# Shaping a minibinder for a nicotinamide-nucleotide amidohydrolase family protein

The target is a nicotinamide-nucleotide amidohydrolase family protein from Nesterenkonia.

Target sequence: MSPNRDDIELIQRMGHRGISLATAESLTAGALAARIAEVPGASVALLGGVIAYCNEVKQETLGVDSGLLEEKGAVDGEVAAQMAAGAAAACHAGIGVSTTGVAGPEPHQGKPVGTVYVGISADARVVGRYRLSLPEDCAECPAEEGLAGYRLLELDGDRASIRQASVEAALKLVRDLLHTEPAGLPEAP

Starting binder: MVELLDKTLEEIFKFAERVLEDGEVLPIKFRDKDGNEIDAVLWRYKNLIFLFTRDGDYIDEYEIAR

The two are predicted to dock like this:
């Protein structure tokens, strides 16, 4: 099987820049990491990941705020951003990417089927070195170390197609982050 | 512009740590290991201080102990 060209390019770009990646997966349940691993040499970028299928793993392994989970539930943009940052911290990666959402067949906590958040984080070293910024269609979340944010998706289809589209969207968000134009340096006072 | 032509990169970063707060920049001129005078910018971002050429090309970085 030939890996996707965009995936190959992403992994090569990350390797060239010395940027590593970790995944935090809820609804995709490991499919995102597996997709990345299809690229020969993926270990230059992919360091690891956490399948955080239940809230206790989101809290205890990824450090997602318990109050936030109680208030918003697991299908939430800030939860996605914290999952991404938590996986990056746990795996010592420069970038984290996450998926959380409703694959169906039933709605979850008032969210319709197909509601998916893809979270992203990048640490201060990666952000500063490459002067990264979130893509314009992302919502920004608080981050003490670098940047964090998320993209909301409203996907159609059955459970399998929603999970698959979530994998595609997560990879697209990582690509979009790395393709942003470098931010200008702040001006001296 | 601050001229730091007689300083090592270590000395430059230590100076930057004393004078820059998070988000601040300082244009400098320094001498690289080959003796070239380089117009550069120091930028403190979170727990790091970065050194870029004036045109924005990365040179080096220094991590502030926390």
């Amino acid at each position: 099987m030939s890996p996707n060209r965009d995936d190959i390019e992403l992994i090569q770009r990350m390797g060239h820049r010395g940027i590593s990646l970790a995944t935090a997966e809820s609804l995709t349940a490991g499919a995102l990491a597996a997709r990345i691993a299809e690229v020969p040499g993926a270990s230059v970028a992919l360091l690891g990941g956490v399948i955080a299928y239940c809230n206790e793993v989101k809290q205890e392994t990824l450090g997602v705020d318990s109050g936030l989970l109680e208030e918003k539930g697991a299908v939430d943009g800030e939860v996605a951003a914290q999952m991404a940052a938590g996986a990056a911290a746990a795996c010592h990666a420069g970038i984290g990417v996450s998926t959380t959402g409703v694959a169906g067949p039933e709605p979850h906590q008032g969210k319709p089927v197909g509601t998916v958040y893809v979270g992203i984080s990048a640490d201060a070293r990666v952000v500063g070195r490459y002067r990264l910024s979130l893509p314009e269609d992302c919502a920004e979340c608080p981050a003490e170390e670098g940047l964090a944010g998320y993209r909301l998706l409203e996907l159609d289809g059955d459970r399998a197609s929603i999970r698959q589209a979530s994998v595609e969207a997560a990879l697209k968000l990582v690509r979009d982050l790395l393709h942003t134009e470098p931010a200008g340096l702040p001006e001296a006072p | 512009m601050v001229e730091l032509l007689d300083k090592t990169l270590e000395e430059i970063f230590k100076f930057a740590e004393r004078v820059l707060e998070d988000g601040e920049v300082l244009p400098i001129k320094f001498r690289d290991k080959d003796g070239n005078e380089i117009d550069a910018v120091l930028w403190r971002y979170k727990n790091l201080i970065f050194l870029f050429t004036r045109d924005g090309d990365y040179i080096d970085e220094y991590e502030i102990a926390r």

However plausible they seem, all structures and binding effects here are computed predictions, not measurements.

## The face of the binder's sheet

Q: With the starting binder as the baseline, what does G23→L + L48→R + F52→Q + Y58→I do?

A: It gives a far poorer predicted binder, with no reliable placement on the target. On the baseline's third strand, L48 lies against target A124 and R125, and F52 against target R131 and L185. Arginine at 48 may repel R125, while glutamine at 52 gives up a broad nonpolar surface.

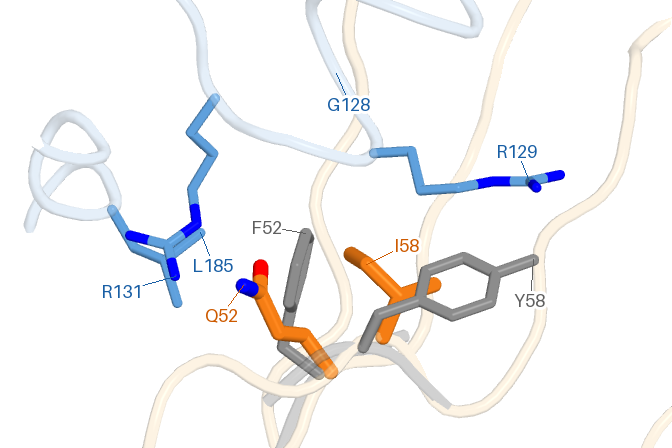
F52→Q + Y58→I laid onto the earlier pose near target G128, R129, R131 and L185, with old side chains gray, new ones orange and target residues blue. Here and below, any dashes link polar atoms that lie close in one sampled model; the text goes by what most predictions agree on, which may be fewer bonds.

Q: How does V25→L + P27→S + F50→W + Y58→T fare?

A: This design is a much poorer predicted binder, and its position is uncertain. Binder V25 and P27, on the first strand, ordinarily meet the target's P186–A188 loop, while F50 covers target R125, G128 and R129. Tryptophan may be too bulky there, though any of the replacements could contribute.

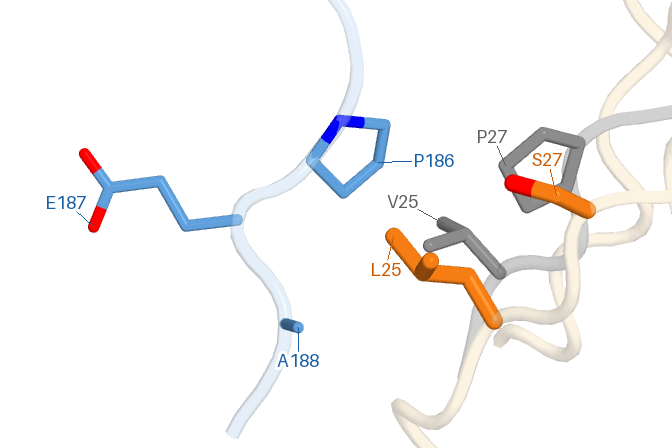
V25→L + P27→S beside target P186, E187 and A188.

## Around the target's arginines

Q: What follows from E3→N + E61→D?

A: A better predicted binder results and becomes the baseline. Binder position 3 has no steady target contact before or after. On the fourth strand, E61 rests against target R125 and forms a salt bridge with R129, whereas the shorter D61 pairs its charge with R125. That switch plausibly helps, although it is not tested alone.

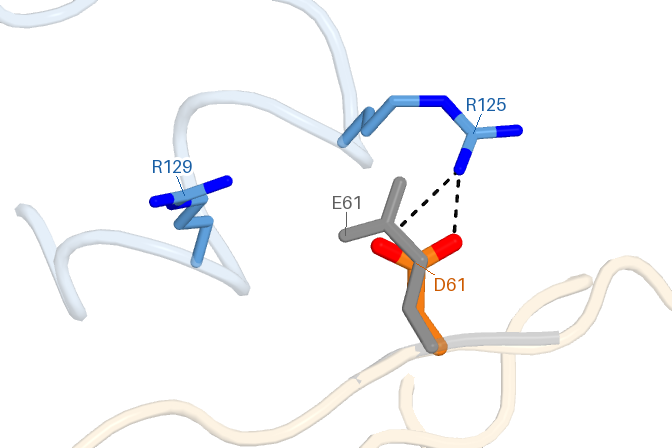
E61→D with target R125 and R129.

Q: What about V25→T + F52→Y + Y58→D + E63→R?

A: The design is a far poorer predicted binder and cannot be placed reliably. In the baseline, fourth-strand E63 forms a salt bridge with target R125, and loop residue Y58 leans on target R129. Arginine at 63 could turn attraction into repulsion, and aspartate at 58 removes the ring.

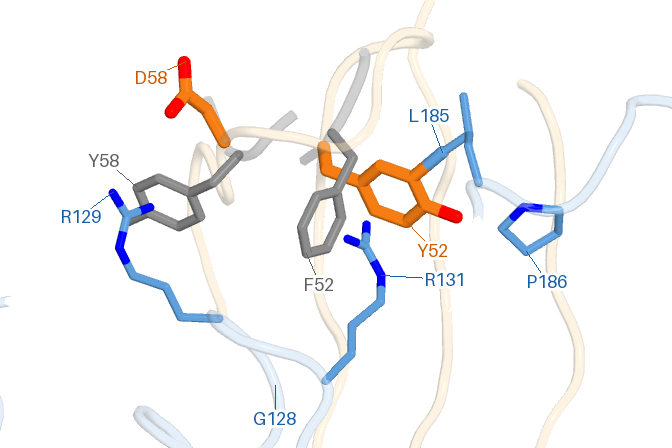
F52→Y + Y58→D near target G128, R129, R131 and L185.

Q: Where does Y45→R + L48→F + F52→Y + D61→T lead?

A: It leads to a much poorer predicted binder, without a dependable pose. Y45, on the binder's second strand, normally covers target A124, V127 and G128 and hydrogen-bonds to the backbone of G146. Arginine probably suits that largely nonpolar patch badly, and threonine at 61 cannot keep the salt bridge to target R125.

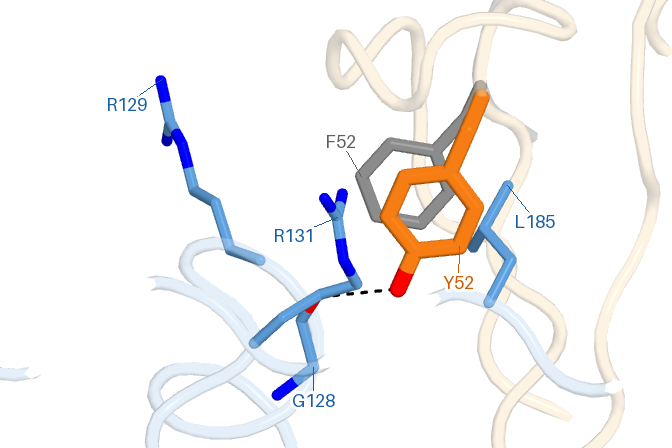
F52→Y among target G128, R129, R131 and L185.

Q: And F15→Y + W43→R + L48→F + F52→Y?

A: This is a better predicted binder, so all four replacements carry forward. Binder Y52 hydrogen-bonds to the backbone of target G128 while staying against R131 and L185, and F48 keeps leucine's partners, target A124 and R125. Second-strand R43 only grazes the target, where tryptophan lay against G128, R131 and P186. Position 15, in the binder's helix, makes no steady contact.

The new hydrogen bond is a tempting explanation. Yet Y52 also appears in both preceding designs, and F48 in one, so neither guarantees a gain.

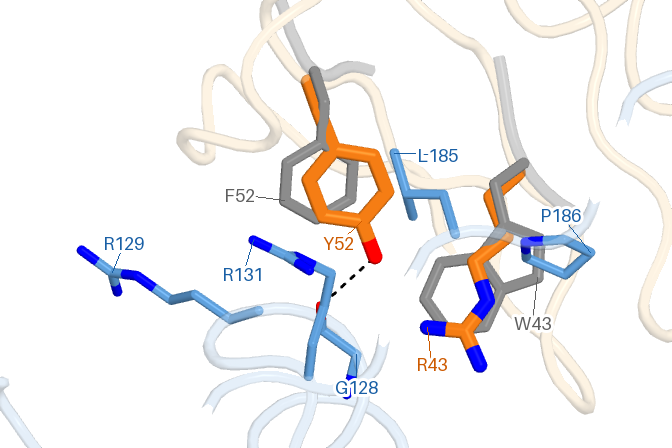
F52→Y + W43→R near target G128, R131, L185 and P186.

Q: What happens with G23→M + F50→E + Y52→L + Y58→F?

A: We get a far poorer predicted binder whose placement is unresolved. Glutamate might seem suited to the target's arginines, but binder F50 lies across R125, G128 and R129, where glycine probably leaves room for a flat ring. Leucine at 52 also lacks the hydroxyl for bonding to target G128.

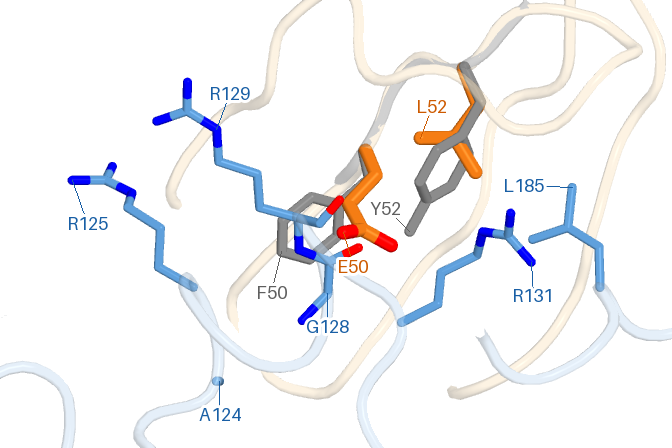
Y52→L + F50→E laid onto the earlier pose near target R125, G128, R129 and R131.

## The target's helix and flanking loops

Q: How does V25→M + P27→V + F48→Y + Y58→E compare with the baseline?

A: It is a much poorer predicted binder. Binder M25 meets target L185 and P186 instead of P186 and A188, while V27 and Y48 keep their predecessors' partners. E58 still touches target R129 and adds Y130, without a salt bridge. These modest shifts do not explain so large a loss.

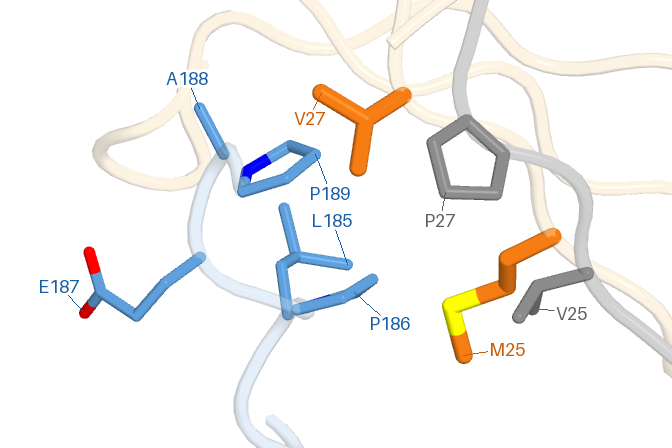
V25→M + P27→V along target L185 to P189.

Q: What comes of G23→A + Y45→E + K46→Q + F50→A?

A: A far poorer predicted binder emerges, with no trustworthy pose. The baseline's Y45 and loop residue K46 hydrogen-bond to the target backbone at G146 and A143, respectively. Changing both puts those bonds at risk, and losing the rings at 45 and 50 probably uncovers much of the target helix.

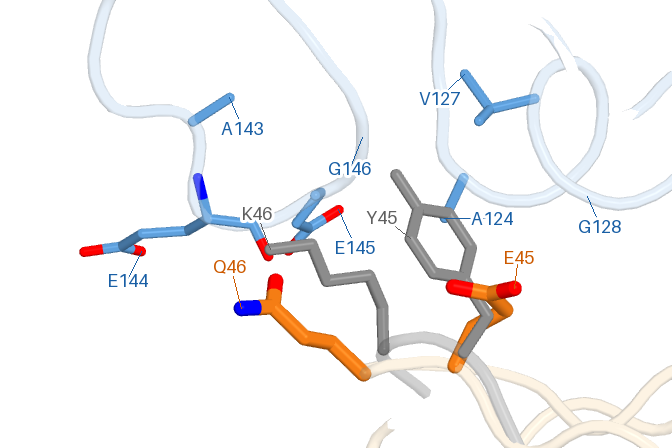
Y45→E + K46→Q laid onto the earlier pose near target A124, V127 and A143 to G146.

Q: What is the effect of F48→L + Y52→L + Y58→F + D61→E?

A: The result is a much poorer predicted binder that finds no convincing position. Binder L48 and E61 both make contacts in the starting design, so suspicion falls more on the other replacements. Leucine at 52 cannot supply tyrosine's bond to target G128, and position 58 loses its hydroxyl near target R129.

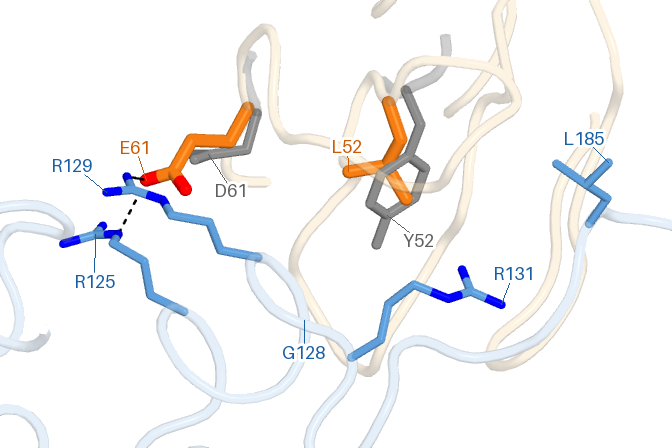
Y52→L + D61→E near target R125, G128, R129 and R131.

## The binder's loops and neighbouring strands

Q: How about V25→K + F48→M + Y52→R + G56→D?

A: This makes a far poorer predicted binder, of uncertain placement. Arginine at 52 would put positive charge beside target R131, and lysine at 25 would bring charge to nonpolar target P186 and A188. Binder G56 hydrogen-bonds through its backbone to target R131, perhaps using a loop shape that favors glycine.

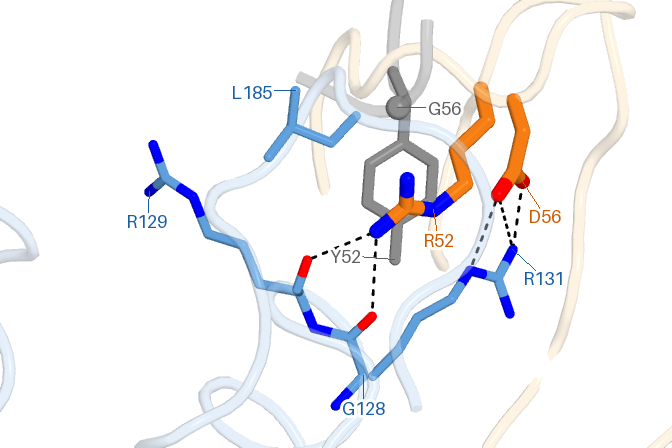
Y52→R + G56→D near target G128, R129, R131 and L185.

Q: What does M1→S + F30→Y + D55→E + E63→Q bring?

A: It brings a better predicted binder, which takes over as the baseline. Binder positions 1 and 30 have no steady target contact in either form. Loop position 55 only brushes target R131, and position 63 only brushes R125, both before and after. The contacts leave this gain unexplained.

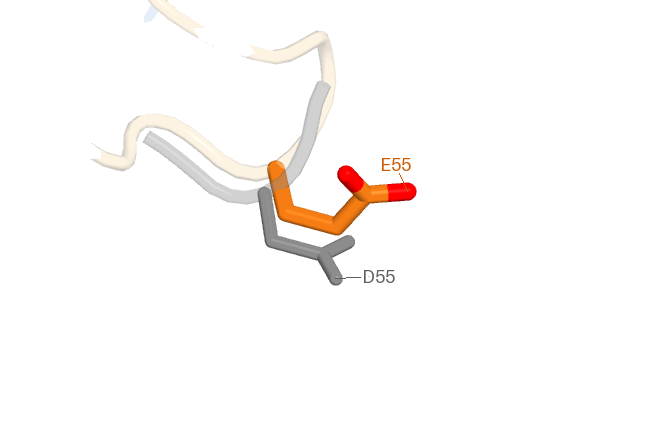
D55→E, with no target residue near enough to be drawn.

Q: How does S1→I + Y45→R + N47→S + F50→L turn out?

A: It is a much poorer predicted binder, and no reliable complex emerges. Binder S1 and N47 have little or no target contact, making the lost rings likelier causes. Y45 spans target A124, V127 and G146, and leucine at 50, though nonpolar, may not reproduce phenylalanine's flat fit over target G128.

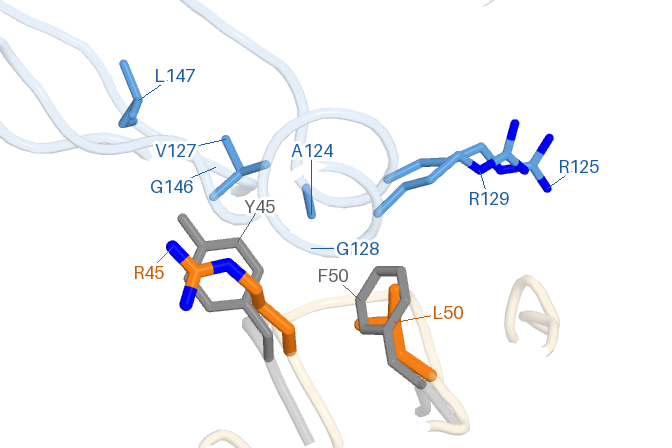
Y45→R + F50→L near target A124, V127, G128, R129 and G146.

Q: What should we expect of P27→R + K46→P + G56→L + D61→Y?

A: A far poorer predicted binder is the outcome, with its pose in doubt. Proline restricts the binder loop where K46 meets target A124, A143, E144 and G146. Leucine at 56 may distort the loop that bonds to target R131, and tyrosine at 61 removes the charge paired with target R125.

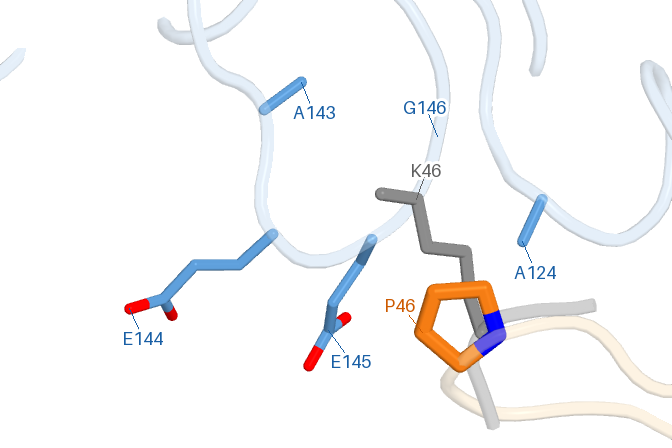
K46→P laid onto the earlier pose beside target A124 and A143 to G146.

Q: Where does S1→M + N47→G + Y52→E + D57→E take us?

A: This design is a much poorer predicted binder. Binder E52 gains a salt bridge with target R131 but gives up tyrosine's packing and its bond to G128. Binder R43 takes over that bond, at the price of sitting near the like charge of R131. The other replaced positions make no steady contact.

Elsewhere, binder V25 and P27 lose their hold on target P186 and A188, and Y45 loses its bond to G146. The new salt bridge apparently cannot offset all this.

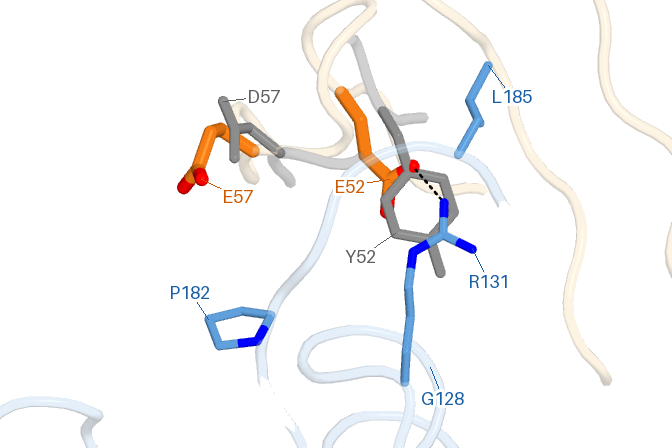
Y52→E + D57→E with target G128, R131, P182 and L185.

Q: What happens with N47→G + A65→P?

A: It is about as good a predicted binder as the baseline, which stays. Glycine loses N47's faint touch on target A124 and E145, and binder position 65 has no steady contact either way. Some packing by binder Y45 and K46 disappears, but their hydrogen bonds to the target backbone remain, which may explain the tolerance.

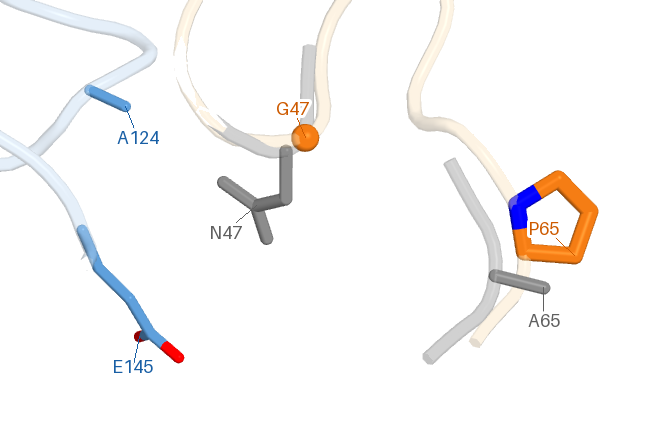
N47→G + A65→P with target A124 and E145.

Q: How does S1→L + R43→K + K46→H + R54→Q fare?

A: It proves a far poorer predicted binder. Binder H46 bonds to the backbone of target E144 and G146 instead of A143, K43 loses arginine's faint contacts, and Y52 shifts from target L185 to P186. Positions 1 and 54 still make no steady contact. The rearrangement may fit less well, but the contacts give no clear cause.

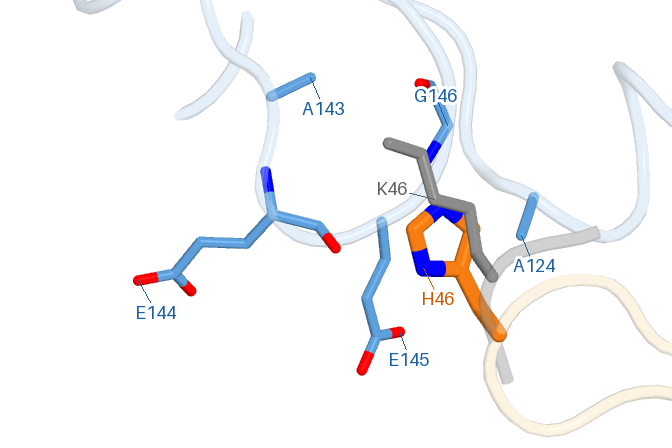
K46→H beside target A124 and A143 to G146.

## The whole interface

The best design, a far better predicted binder than the start, combines E3→N + E61→D, then F15→Y + W43→R + L48→F + F52→Y, then M1→S + F30→Y + D55→E + E63→Q.

Its sequence: SVNLLDKTLEEIFKYAERVLEDGEVLPIKYRDKDGNEIDAVLRRYKNFIFLYTREGDYIDDYQIAR

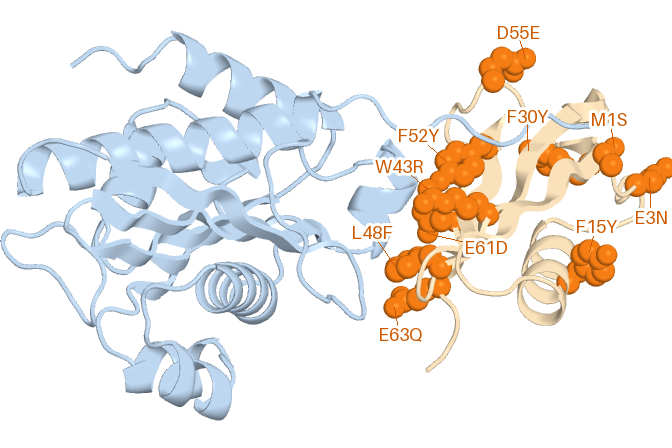
The final complex, with the target pale blue, the binder pale orange and side chains that differ from the start as orange spheres.

Because replacements come in groups, each position's preference is an inference. The predictions favor an aromatic binder face over target A124 to R131: phenylalanine at 48 and 50, tyrosine at 58, and tyrosines at 45 and 52 that also hydrogen-bond to the target backbone. Around that face, they favor binder K46 reaching target A143, G56 bonding to target R131, and acidic D61 pairing with target R125. Compact nonpolar residues at binder positions 25, 27 and 41 meet the target's L185–A188 loop.

The predictions argue against removing the rings at 45, 50, 52 or 58, even for an acid near the target's arginines. They also disfavor designs that put positive charge at 45, 48, 52 or 63, or that replace the binder's loop residues K46 and G56.